Student: This site on a peptidyl-prolyl cis-trans isomerase is an aromatic pocket bordered by polar and charged groups. How can a binder cover the greasy surface while satisfying the groups around it?

The target is: MKTWLPGCLLGLLFIAPACRSTAPTSPPIVPEPDFPVAQDSAPAQRTSISFLDKPELQADTGPMDASPAPDFSETDSGLNYRVLRHSDGRKPTAASTVTVHYRGWLDNGKEFDSSYERGEPTTFPLGSVVAGWTEGLQLVGEGGMIELWVPSHLGYGERGSPGSIPAHAHLHFIVELVSID

The starting minibinder, of 92 residues, is: QGNGINLPLIQNGEPEALEIMGEFLRKELKKRYPSEEAKKEVDEIVDEFERKLEKIKKEMEKGPSKELEDRLFNLVMEFKRKLKEFQEREAQ

Tutor: It starts with a loop in the pocket and two helices against the rim. All structures and outcomes here are predicted by a model, so experiments might show something different.

Student: What happens with binder Phe24 to Tyr and Asp70 to Trp?

Tutor: Phe24, in helix 1, rests on target Thr123, Phe124 and Pro125, while Asp70, in helix 3, forms a salt bridge with target Arg159. The mutant ranks far worse. It has no reliable placement on the target. Trading a charge pair for a bulky ring may be responsible, but neither substitution is isolated.

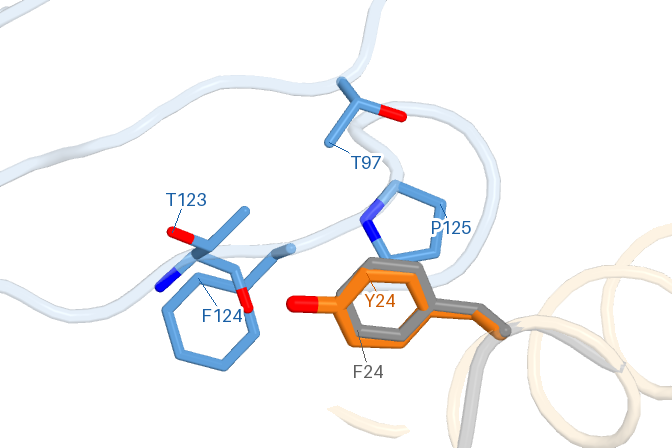
Binder Phe24 to Tyr, overlaid on the earlier pose near target Thr123, Phe124 and Pro125, with the old side chain gray, the new orange and the target blue. Only one of the repeated predictions is pictured each time, with dashes for its possible hydrogen bonds; the discussion ignores those that don't recur across predictions.

Student: And binder Gln1 to Arg?

Tutor: This terminal residue has no lasting target contact. The ranking hardly moves. The pose shifts, but arginine only grazes target Arg118 and Gly119, probably too lightly to matter.

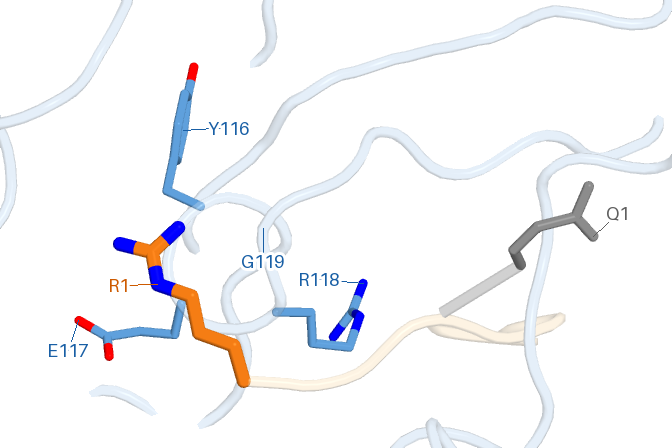
Binder Gln1 to Arg near target Arg118 and Gly119, with the old binder overlaid on the new pose.

Student: What about binder Phe24 to His with Arg32 to Tyr?

Tutor: Phe24 covers the target strand from Thr123 to Pro125, and Arg32, also in helix 1, pairs with target Glu120. This mutant ranks better and becomes the incumbent. In a shifted pose, His24 lies against Thr123 and Pro125 and hydrogen-bonds to the Thr123 backbone. Tyr32 merely brushes Glu120, and binder Lys80 gains a hydrogen bond to target Ser161. A small polar ring may suit exposed strand backbone, though either substitution could account for the gain.

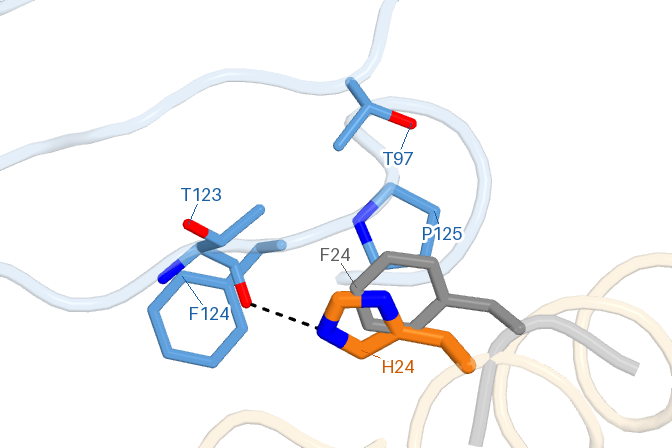
Binder Phe24 to His beside target Thr123, Phe124 and Pro125.

Student: Suppose the binder takes Glu23 to Lys, Lys66 to Glu and Phe73 to His.

Tutor: Glu23, in helix 1, makes no persistent contact. In helix 3, Lys66 sits near the like charge of target Arg159, and Phe73 leans on Arg159 and Pro162. The combination ranks far worse, with no dependable pose. Reversing the charge at 66 looks sensible, but its own effect is hidden among the others.

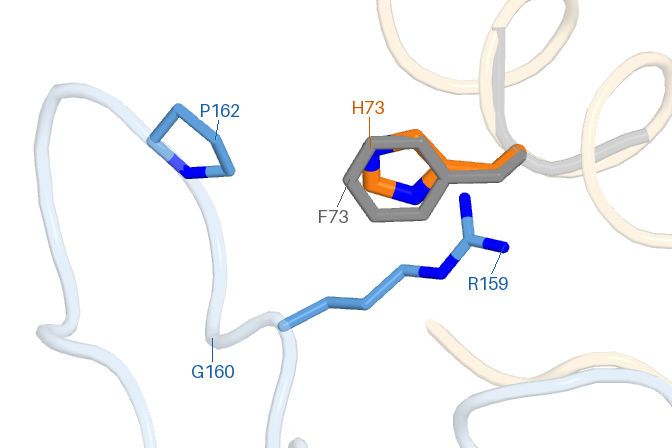
Binder Phe73 to His, overlaid on the earlier pose near target Arg159 and Pro162.

Student: And Phe73 to His alone?

Tutor: That changes only the ring against target Arg159 and Pro162. It too ranks far worse and lacks a trustworthy pose, so this substitution could suffice to explain the previous result. This incumbent seems to depend on the larger, less polar ring.

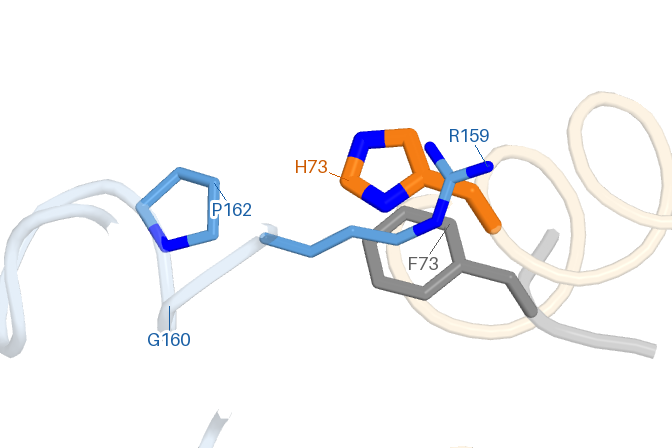
Binder Phe73 to His beside target Arg159, Gly160 and Pro162.

Student: How does binder Met60 to Lys fare?

Tutor: Met60, in helix 2, has no regular partner on the target. The mutant ranks about the same. Lysine finds none either. As the pose shifts, binder Gln11 meets target Tyr156 and binder Leu9 leaves target Tyr102, perhaps an even trade.

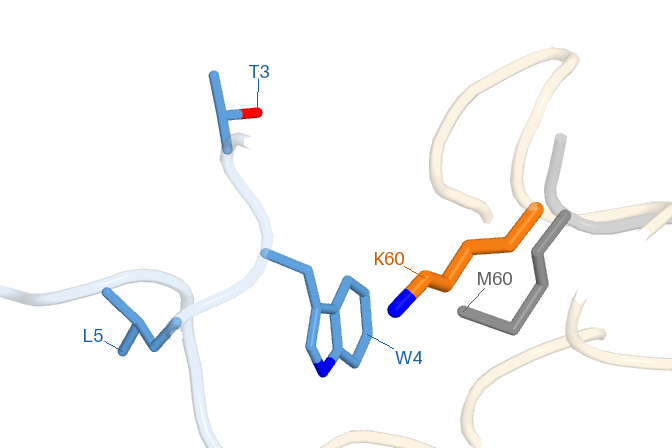
Binder Met60 to Lys with target Thr3, Trp4 and Leu5.

Student: What of binder Asn6 to Ser?

Tutor: Asn6, in the loop, hydrogen-bonds to target Asp113 and lies against it and Arg118. Serine ranks better, giving a new incumbent. With the pose adjusted, it keeps the Asp113 bond, adds one to target Tyr102 and touches target Phe124. The shorter side chain plausibly fits closer to the pocket's polar groups.

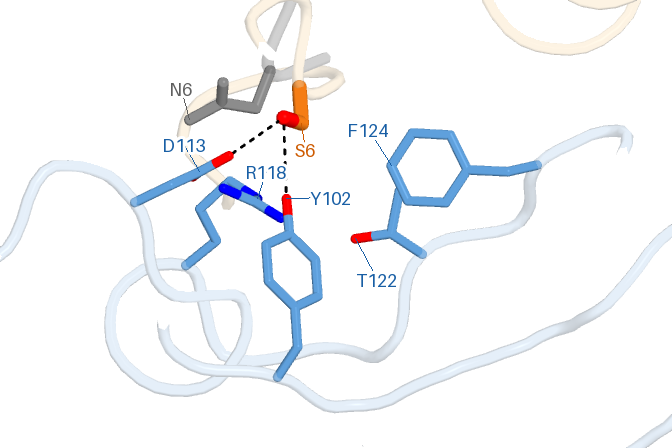
Binder Asn6 to Ser among target Tyr102, Asp113, Arg118 and Phe124.

Student: In the same loop, what do Pro8 to Ala, Ile10 to Tyr and Gly13 to Asn do?

Tutor: Pro8 touches target Asp113, and its backbone hydrogen-bonds to target Tyr156. Ile10 just skims Tyr156, and Gly13 has no stable contact. The mutant ranks far better, and all three substitutions carry forward. In the shifted pose, Ala8 keeps the backbone bond, Tyr10 settles on target Phe124 and Pro125, and Asn13 stays unengaged.

Binder Gln11 now meets Tyr156, while binder Asn12 touches target Ser128 and bonds to the target Gly127 backbone. There are losses too: binder Ser6 and Leu9 give up hydrogen bonds to target Tyr102 and Tyr156 respectively, and binder Ala17 stops packing against Ser128. Tyrosine's broad ring covering a hydrophobic patch is an attractive explanation, but removing proline could also let the loop rearrange.

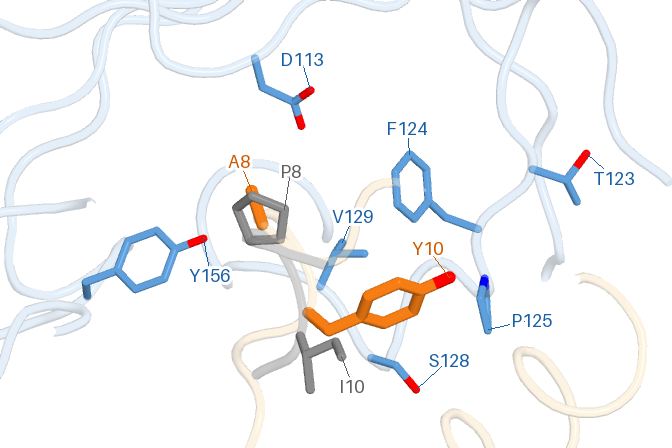
Binder Ile10 to Tyr and Pro8 to Ala near target Asp113, Phe124, Pro125 and Tyr156, with the old binder overlaid on the new pose.

Student: How about binder His24 to Val with Lys66 to Met?

Tutor: His24 touches target Thr123 and Pro125 and bonds to the Thr123 backbone; Lys66 now has no consistent contact. This pair ranks worse. Val24 retains only Pro125, and Met66 engages nothing, although the binder's loop gains contacts with target Arg118 and Ser128. Valine's side chain cannot hydrogen-bond and covers less of the strand, making it the likelier cause.

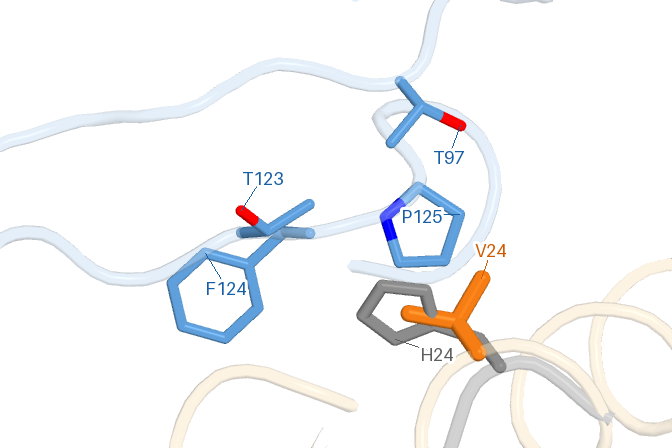
Binder His24 to Val beside target Thr123, Phe124 and Pro125.

Student: And binder Glu69 to Asp with Phe73 to His?

Tutor: From helix 3, Glu69 grazes target Arg159 and Phe73 rests on it. The mutant ranks about level with the incumbent. The pose moves, Asp69 loses touch, and His73 both contacts and hydrogen-bonds to Arg159. Binder Tyr10 and Asn12 add contacts with target Ser128. Perhaps the remodelled loop makes position 73 less critical.

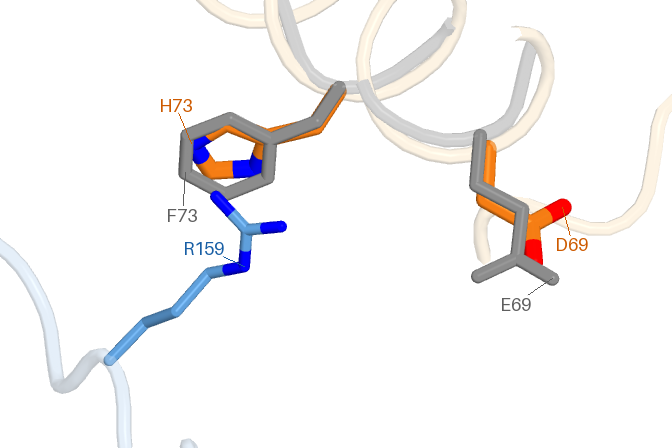
Binder Phe73 to His and Glu69 to Asp near target Arg159, with the old binder overlaid on the new pose.

Student: What does binder Phe73 to Tyr do?

Tutor: It adds a hydroxyl to the ring lying on target Arg159. The ranking is essentially unchanged. Tyrosine keeps that contact, and binder Asn12 gains a backbone bond to target Ser128. The hydroxyl apparently adds little.

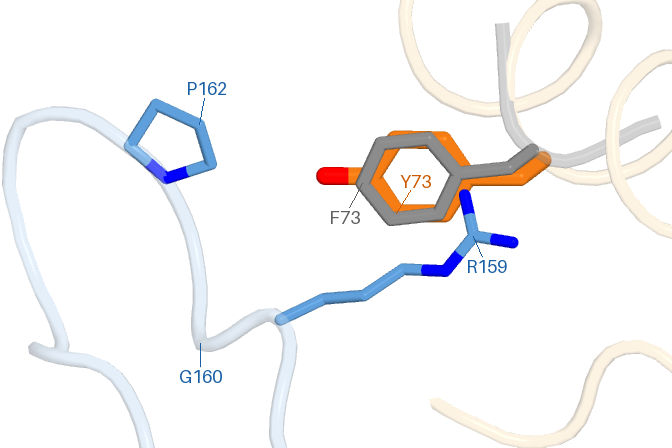
Binder Phe73 to Tyr beside target Arg159, Gly160 and Pro162.

Student: Back in the binder's loop, what about Leu9 to Phe, Gln11 to Thr and Asn12 to Tyr?

Tutor: Leu9 nestles among target Tyr102, Phe124, Val129, Trp133 and Phe173. Gln11 touches target Val130 and Tyr156, and Asn12 engages target Gly127 and Ser128. The result ranks far worse.

The pose changes, and Phe9 trades Phe124, Val129 and Trp133 for target Phe112 and Asp113. Thr11 loses glutamine's packing, and Tyr12 turns to target Tyr156 and Arg159. Backbone bonds from binder positions 9 and 11 survive and new ones form, but those from Ala8 and Ala17 vanish. Phenylalanine may fit the pocket less well than leucine, though any of the three could contribute.

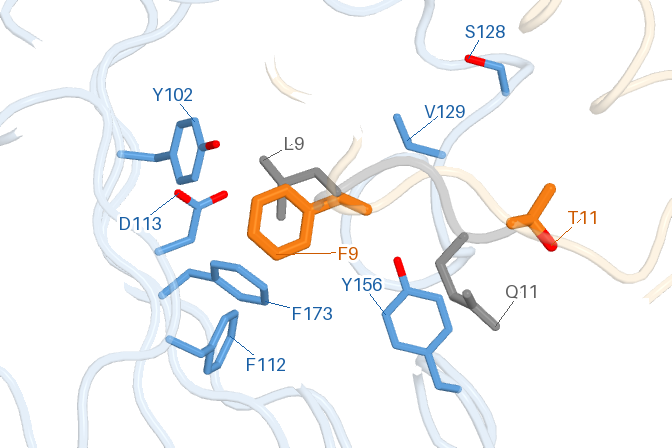
Binder Leu9 to Phe and Gln11 to Thr near target Tyr102, Phe112, Tyr156 and Phe173, with the old binder overlaid on the new pose.

Student: What does Phe73 to His do alone in this incumbent?

Tutor: Phe73 now touches only target Arg159. This time the mutant ranks about the same. Histidine keeps that contact, and binder Tyr10 and Asn12 again gain contacts with target Ser128. So the tolerance does not require Asp69. The intervening loop substitutions probably anchor the binder enough to absorb a change that was once very costly.

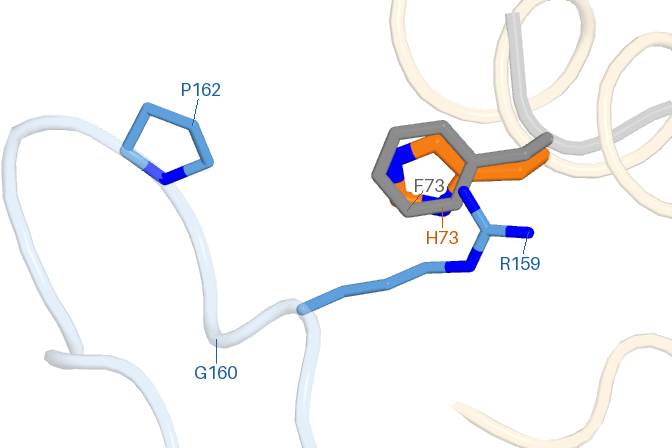
Binder Phe73 to His near target Arg159, Gly160 and Pro162.

Student: And binder Glu23 to Lys by itself?

Tutor: Glu23 has no settled contact with the target. Reversing its charge leaves the ranking much as it was. Lysine also lacks a partner, which presumably explains the indifference.

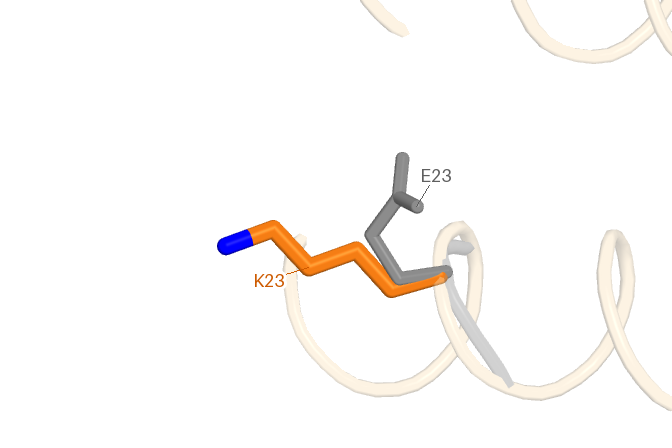
Binder Glu23 to Lys, with no target residue close enough to draw.

Student: What about binder Gly2 to Lys?

Tutor: Gly2, near the chain's start, holds no target contact. The mutant ranks roughly even with the incumbent. Lysine makes no lasting contact either, and likely stays in solvent.

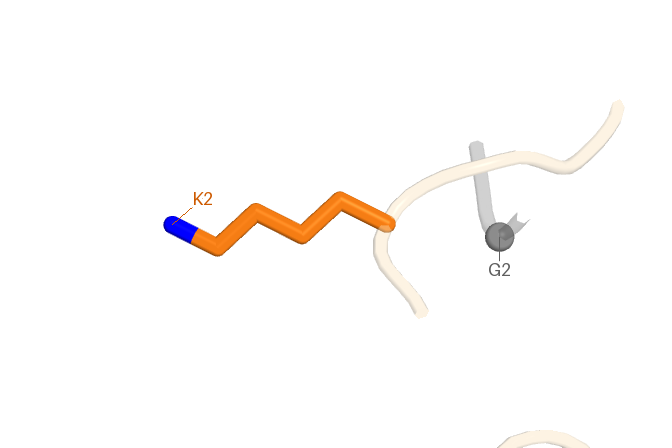
Binder Gly2 to Lys, with no target residue near enough to show.

Student: Which design comes out best overall?

Tutor: The incumbent carrying Asn6 to Ser, Pro8 to Ala, Ile10 to Tyr, Gly13 to Asn, Phe24 to His and Arg32 to Tyr. It ranks far better than the start, and its interface is predicted with confidence.

Its sequence is: QGNGISLALYQNNEPEALEIMGEHLRKELKKYYPSEEAKKEVDEIVDEFERKLEKIKKEMEKGPSKELEDRLFNLVMEFKRKLKEFQEREAQ

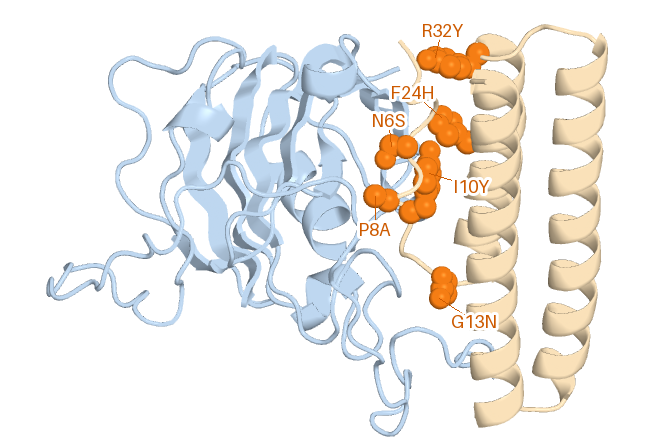
The final complex, with the target pale blue, the binder pale orange and side chains that differ from the start as orange spheres.

Student: So what does this target want from a binder?

Tutor: The predictions favor a loop whose backbone hydrogen-bonds to target Ser128, Val130 and Tyr156, with leucine at binder position 9 filling the aromatic pocket. Around it, they favor a small hydroxyl side chain at 6 for target Asp113, alanine at 8, an aromatic ring at 10 over target Phe124 and Pro125, and amides at 11 and 12. At binder position 24, they favor a ring that can also bond to the target Thr123 backbone. Apart from Ser6, these preferences come from grouped substitutions.

In helix 3, the favored design meets target Arg159 with an acid at 70 and a ring at 73. Phe, Tyr and His all serve at 73 with the remodelled loop, but histidine is best avoided with the original one. The predictions also disfavor the combinations that enlarge Leu9 while replacing the loop's amides at 11 and 12, put valine at 24, or pair Tyr24 with Trp70. Adding positive charge at binder positions 1, 2, 23 or 60 brings no predicted benefit.